The binder, a nanobody, covers a patch of strands, loops and helix on a bacterial DUF2958 domain-containing protein, where charged side chains lie beside aromatic and aliphatic ones. Every structure and effect here comes from comparing computed models of the interface, and none is measured.

The target sequence is: MKLITKEIQKILPPLYAQEDISTAKKMVYAKFFTPWSNWTWYVMEYDPKEKLCFGYVKGFENELGYFSLEELENLKGPHGLTIERDLYFKPCKWSEVV

The starting nanobody is: QVQLQESGGGLVQAGGSLRLSCAASGITISNSLLAWYRQTPGKQRERIAIIYRSGEINYVDSVKGRFTISRDDAKNTMYLQMNSLIPEDTAVYYCNLLGFPGIRVPEFWGRGTQVTVSS

The predicted pose of the binder on its target:
């Protein structure tokens, strides 16, 4: 499925736009997840030229980092499942996601 | 293990030129997002030049026309040619690399090289 829609892209800040904001106060604009496991990506910043996200990744290790939108959209899980966008997620501070 | 090593910094008179090099090991630069940053004491570091993976290049206005970013994939090295230097260009210069492909895109920094422009 398309993980970053035109609507989400309009509100996503560019890379480094939140560099001076503490992790707890950084805004999160989208949430992606694997339906077959517990991996979750929270998107804070985006560069459409590189299809590159910055945000928080929950999985084997939980950390801020960069991740590739193109690779997420192309990943195929078991039984033809793919990574999904949480349709009920609303933008909020990282501290409110907990 | 990935390492980025800057070289070519130093002291130069205003109006002069320097060429910075950033040699990469442990990763190839050919499929990477490459940038130069600089930082003066007490200020945020500033991204001054970037080569996108497409080959598109952008500069901040303060260096446009004076600085040229380039890469040599065969030498696994990125460059910054700095011409018409002014005292305001005095800073530590860092190379930056975001390594593709993969879902996780690791970020690497060099240790930095000092550039000092005297009047």
């Amino acid at each position: 499925m398309k993980l970053i829609t035109k609507e989400i892209q309009k509100i996503l800040p560019p890379l480094y736009a939140q560099e001076d904001i503490s992790t707890a106060k950084k805004m999160v604009y989208a949430k992606f997840f694997t339906p077959w496991s517990n991996w979750t990506w929270y998107v804070m910043e985006y560069d459409p030229k590189e299809k590159l996200c910055f945000g928080y990744v929950k999985g084997f290790e939980n950390e801020l980092g960069y991740f590739s939108l193109e690779e997420l959209e192309n990943l195929k899980g078991p039984h033809g499942l793919t990574i999904e966008r949480d349709l009920y997620f609303k933008p909020c501070k990282w501290s409110e996601v907990v | 293990q990935v390492q980025l090593q800057e070289s070519g910094g130093g002291l130069v008179q205003a109006g002069g030129s320097l060429r910075l090099s950033c040699a990469a090991s442990g990763i190839t630069i050919s499929n990477s997002l490459l940038a130069w940053y600089r930082q003066t004491p007490g200020k945020q570091r500033e991204r001054i030049a970037i080569i996108y993976r497409s080959g598109e290049i952008n500069y901040v206005d303060s260096v446009k026309g004076r600085f040229t970013i380039s890469r040599d994939d065969a030498k696994n090295t990125m460059y910054l040619q700095m011409n018409s230097l002014i005292p305001e260009d005095t800073a530590v210069y860092y190379c930056n690399l975001l390594g593709f492909p993969g879902i996780r895109v690791p970020e690497f920094w060099g240790r930095g090289t000092q550039v000092t422009v005297s009047s």

Numbering runs sequentially along each chain. Replacements are always in the binder, and each mutant is compared with the parent sequence, the best design up to that point.

## R53K+G102N

In CDR2, R53 holds target E50 through a salt bridge, hydrogen bonds and packing, while G102 in CDR3 grazes target S68 and E71. Does R53K+G102N compromise binding? Yes, predicted binding falls sharply, and no reliable pose emerges. Lysine may lack arginine's hydrogen-bonding range, or asparagine may crowd the loop.

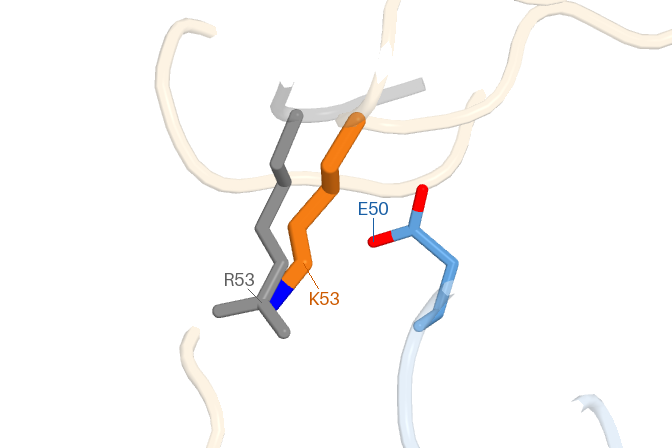
R53K near target E50, with the old side chain gray, the new one orange and target residues blue. Dashes in these pictures mark polar contacts in a single prediction; the text goes by what most predictions agree on, which may be fewer bonds.

## F100Y

F100 in CDR3 rests against target L52. Is binding lost with F100Y? Predicted binding declines steeply, leaving the complex uncertain. The added hydroxyl may be hard to accommodate beside a nonpolar leucine.

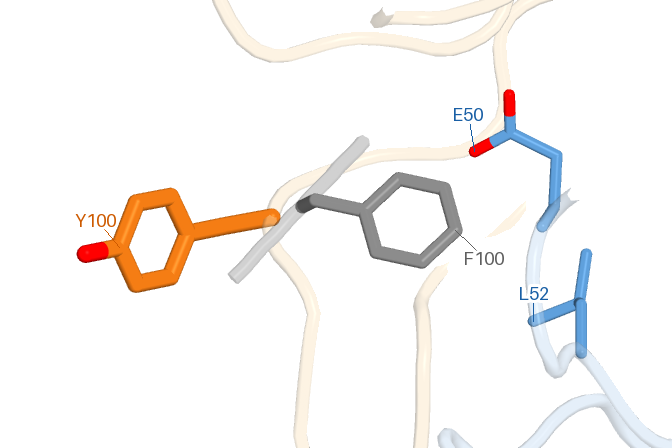
F100Y beside target E50 and L52.

## L33R+I103L

L33 in CDR1 touches target E50. I103 in CDR3 nestles against target W41, E71 and L72 and shares a backbone hydrogen bond with S68. Can you tell whether L33R+I103L damages the interface? Binding likely suffers badly, with no dependable pose. Arginine's length or leucine's different branching could spoil the fit.

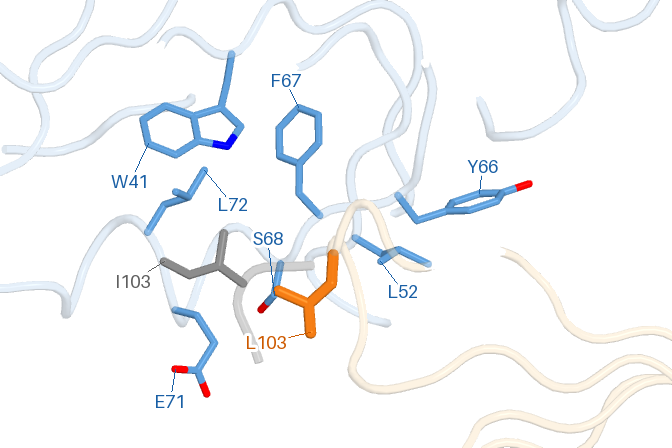
I103L, laid onto the parent's pose, among target residues including W41, S68, E71 and L72.

## N96R+E107Q

In CDR3, N96 has no lasting target contact and E107 lies against target Y66. How would you assess the risk from N96R+E107Q? Modelled binding suffers greatly, and the nanobody's placement becomes unclear. Both replacements make the loop more positive, though the contacts do not show why that would hurt.

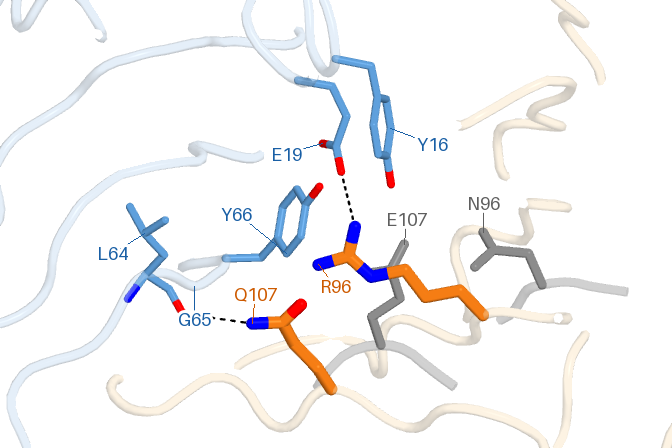
E107Q and N96R near target residues including Y16, E19 and Y66.

## E107I

E107, the neighbor of target Y66, now changes alone. Any binding penalty from E107I? Yes, a large predicted one, with no trustworthy pose. Isoleucine could also pack against a ring, so glutamate's polarity or shape probably matters.

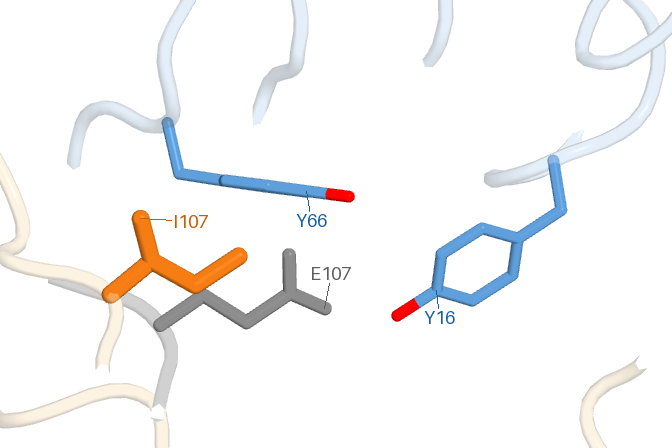
E107I beside target Y16 and Y66.

## R53N+R104W

R53 grips target E50, and R104 in CDR3 forms a salt bridge with target E63. Does R53N+R104W compromise binding? Yes, severely in the prediction, which finds no convincing arrangement. Neither new residue can pair its charge with a glutamate, a plausible cause that cannot be assigned to just one.

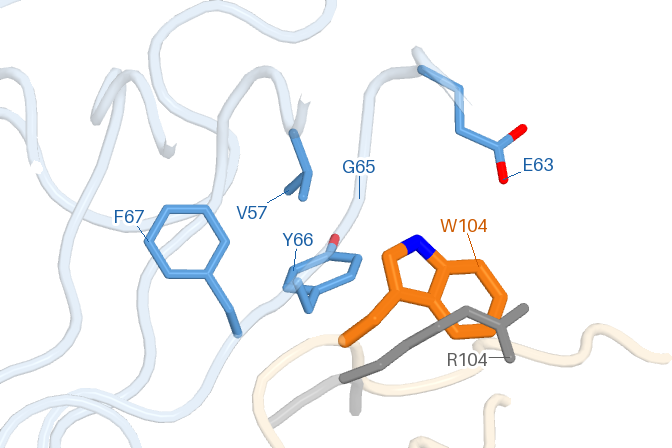
R104W near target residues including V57, E63 and Y66.

## Y52N

The binder's Y52, in CDR2, leans on target K49 and E50. Is binding lost with Y52N? Computed binding drops heavily, and the pose is unresolved. Asparagine is probably too short to cover these side chains.

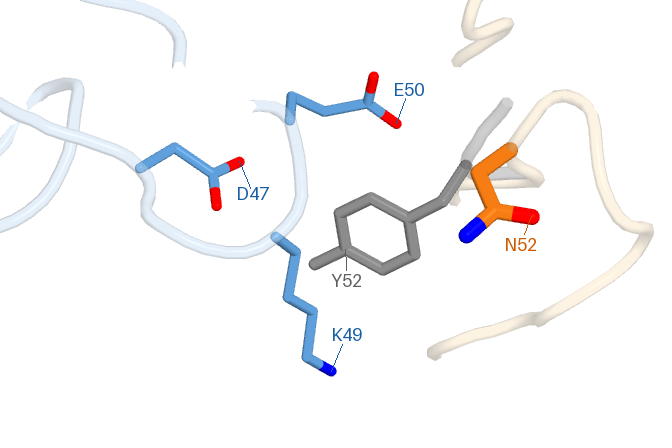
Y52N, laid onto the parent's pose, near target D47, K49 and E50.

## N58E+G99A

N58 in CDR2 only brushes target K49, and G99 in CDR3 makes no steady contact. Could you say whether N58E+G99A damages the interface? No, it likely benefits binding, and this mutant becomes the parent sequence. E58 forms a salt bridge with K49, an appealing explanation, although A99, still without a steady contact, might help by stiffening the loop.

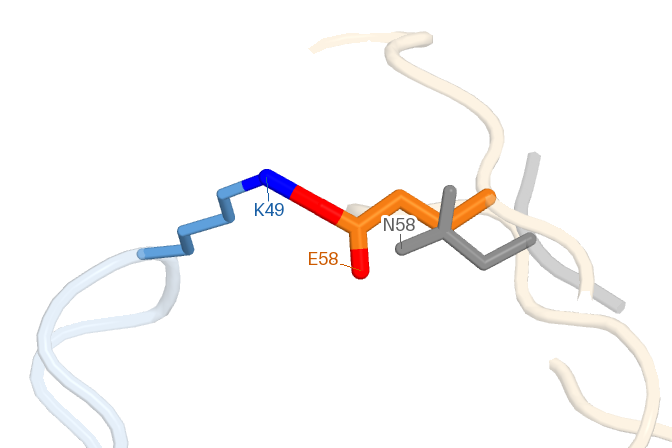
N58E beside target K49.

## L98W

L98 in CDR3 sits against target Y66. In your assessment, does L98W damage binding? It does; predicted binding suffers. W98 reaches target Y16, L52 and Y66, and binder R104 gains packing on E63. However, binder F100 leaves L52, and framework residues Y37 and Q44 lose their hydrogen bonds to target Y16 and D20. The bulky ring seems to displace its neighbors.

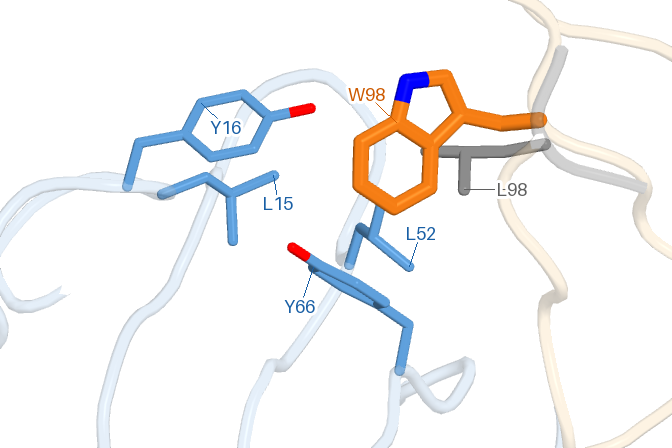
L98W among target L15, Y16, L52 and Y66.

## G102V+R104L

G102 skims target S68 and E71. In this parent, R104 touches target V57, hydrogen-bonds to the E61 backbone and pairs with E63. Any binding penalty from G102V+R104L? Yes, a heavy one is predicted, and no credible pose remains. Leucine cannot make arginine's polar bonds, and valine may restrict a bend that glycine permits.

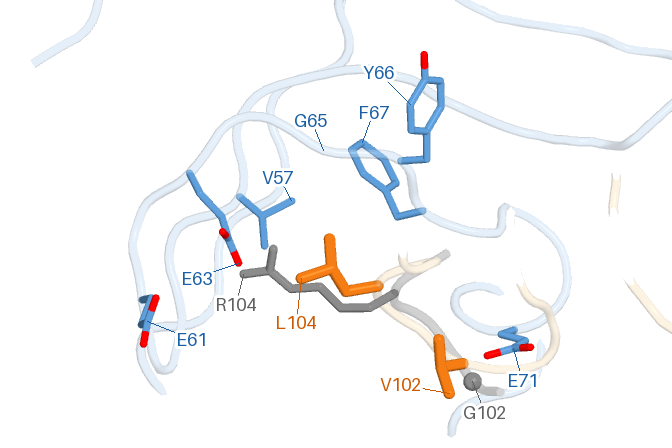
R104L and G102V near target residues including V57, E61, E63 and E71.

## Y52R+P101F

Binder Y52 rests on target K49 and E50, while P101 in CDR3 has no stable contact. Does Y52R+P101F compromise binding? It doesn't; it strengthens predicted binding, and both replacements carry forward. R52 keeps the packing and adds salt bridges to target D47 and E50. These may outweigh its nearness to the positive K49 and binder R53's lost packing on E50. F101 finds no steady partner, but an indirect contribution remains possible.

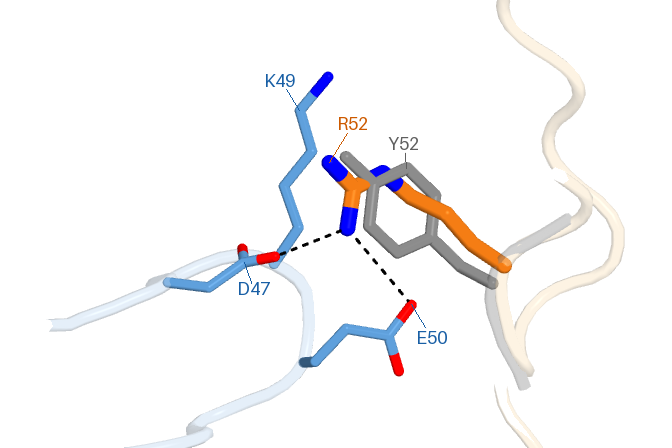
Y52R beside target D47, K49 and E50.

## E58W+I103L

E58 pairs with target K49, and I103 contacts target W41, S68, E71 and L72. Is binding lost with E58W+I103L? Yes, modelled binding declines. W58 loses the salt bridge, and L103 keeps its other contacts but misses W41; either could be responsible. Binder Y37 also releases target Y16, and new contacts from binder R47 to target Y16 and E19, and binder E56 to K49, apparently fail to compensate.

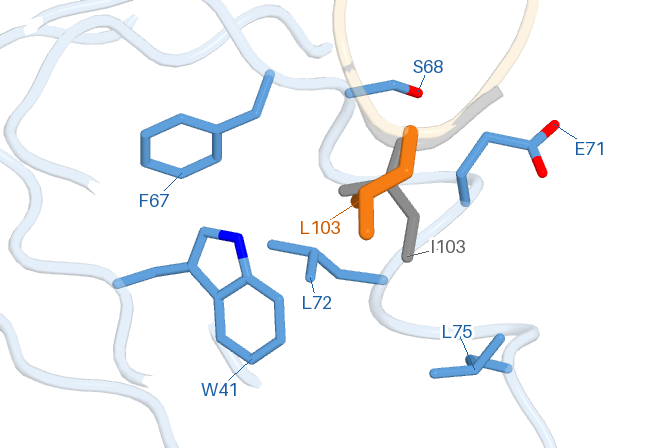
I103L among target residues including W41, S68, E71 and L72.

## L98F

L98 still lies against target Y66. Would you expect L98F to damage the interface? No, binding likely benefits, and this mutant is the new parent sequence. F98 touches both target L52 and Y66, though binder Y37 loses its bond to target Y16. Phenylalanine appears to fill more space than leucine without dislodging F100 as tryptophan does.

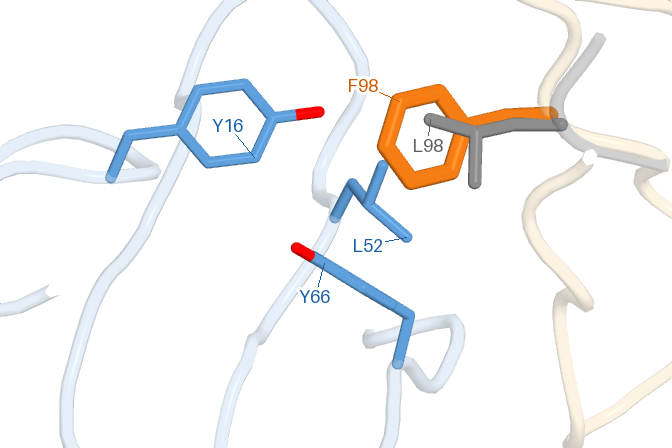
L98F beside target Y16, L52 and Y66.

## R53H

R53 holds target E50 by charge, hydrogen bonds and packing. How do you assess the risk to binding from R53H? Computed binding suffers. H53 hardly reaches E50, and salt bridges from binder R52 to target D47 and binder E56 to target K49 disappear. Arginine's length and charge seem to steady the surrounding network.

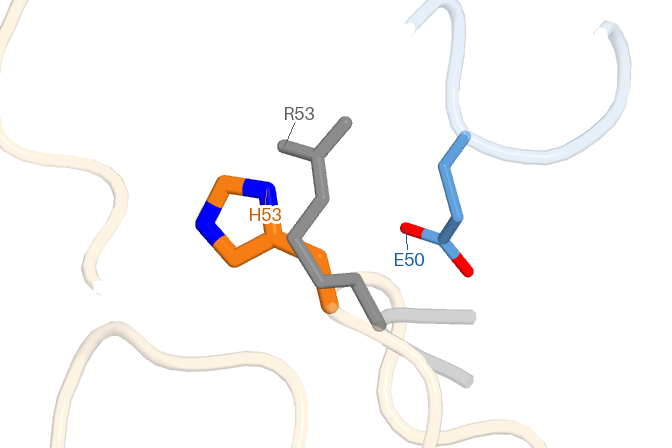
R53H near target E50.

## R52Y+F100D

Binder R52 bridges target D47 and E50, and F100 covers target L52. Any binding penalty from R52Y+F100D? Yes, the prediction shows a penalty. Y52 retains packing without the salt bridges, and D100 has no lasting contact. CDR3 shifts: F101 takes over target L52, G102 takes the S68 backbone bond from I103, and I103 leaves target W41. Lost charge pairing and poorer nonpolar fit could both contribute.

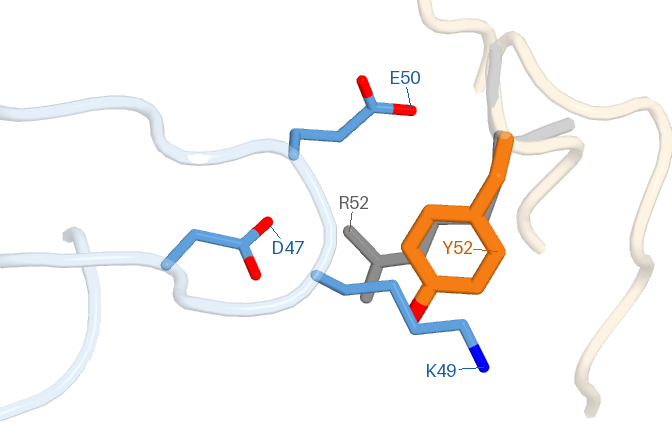
R52Y near target D47, K49 and E50.

## E58P+V105A

E58 pairs with target K49. V105 in CDR3 fits against target L52, Y66, F67 and S68, with a backbone hydrogen bond to Y66. Does E58P+V105A compromise binding? Yes, predicted binding is far weaker. P58 loses the target, and A105 keeps only its Y66 contacts. Binder F100 gains target S68, but binder R52 loses its bridge to D47 and R53 its hydrogen bonds with E50. Proline may distort CDR2, while alanine probably leaves a gap.

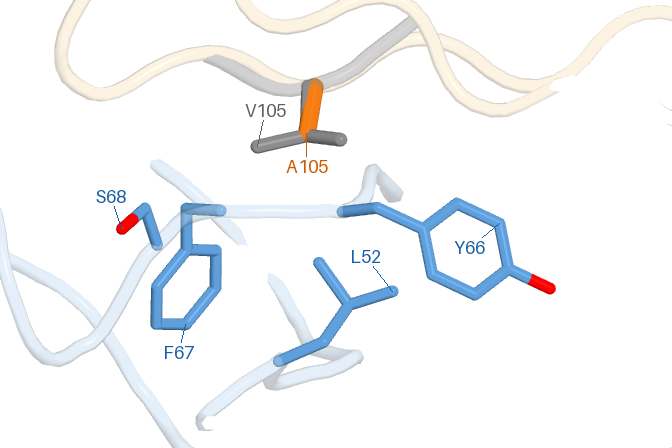
V105A beside target L52, Y66, F67 and S68.

## R52Y+F98L

Binder R52 pairs with target D47 and E50, and F98 spans target L52 and Y66. Is binding lost with R52Y+F98L? Yes, modelled binding declines greatly. Y52 gives up both salt bridges, and L98 touches only Y66. Binder Y37 regains target Y16 and F100 reaches E50, but these seem poor substitutes for the lost charge pairs and packing.

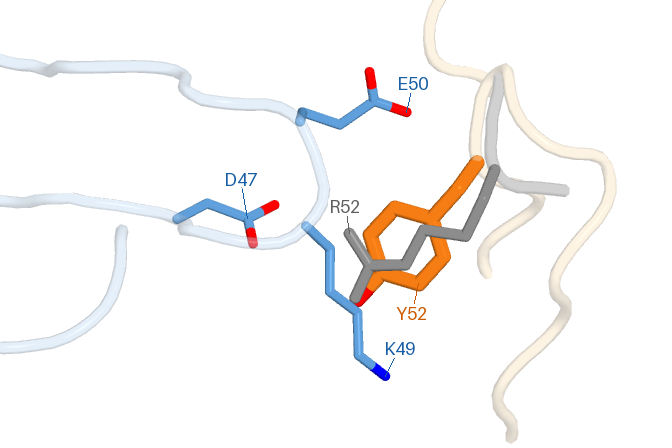
R52Y alongside target D47, K49 and E50.

## What the target wants

The best design carries Y52R+N58E+L98F+G99A+P101F. It is predicted to bind far better than the start, with a confidently modelled interface.

Its sequence is: QVQLQESGGGLVQAGGSLRLSCAASGITISNSLLAWYRQTPGKQRERIAIIRRSGEIEYVDSVKGRFTISRDDAKNTMYLQMNSLIPEDTAVYYCNLFAFFGIRVPEFWGRGTQVTVSS

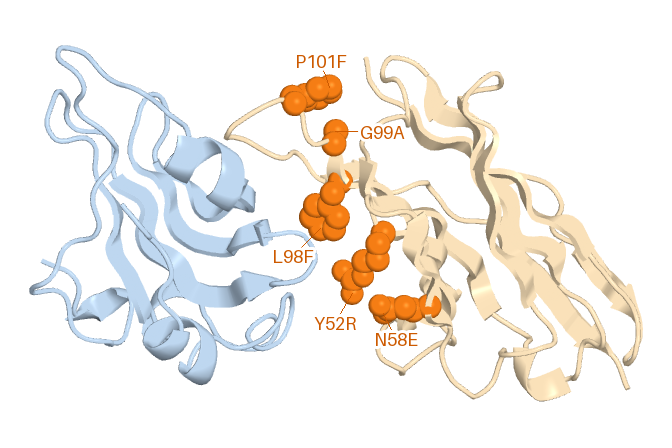
The whole final complex, target pale blue and binder pale orange, with side chains that differ from the start as orange spheres.

The predictions favor matching charges in CDR2: arginines at binder positions 52 and 53 for target D47 and E50, and glutamates at 56 and 58 for target K49. In CDR3, they favor closely fitted nonpolar side chains: F98 and F100 on target L52, with F98 also on Y66; I103 against W41, E71 and L72; and V105 across L52, Y66, F67 and S68. Backbone bonds from 103 and 105 secure the loop along the target strand. Binder R104 pairs with target E63, and binder E107 lies against target Y16 and Y66, hydrogen-bonding to Y16.

Single replacements argue against asparagine at 52, histidine at 53, tryptophan at 98, tyrosine at 100 and isoleucine at 107. Paired replacements suggest, less certainly, keeping E58, G102, I103, R104 and V105, and leave the individual value of A99 and F101 unknown.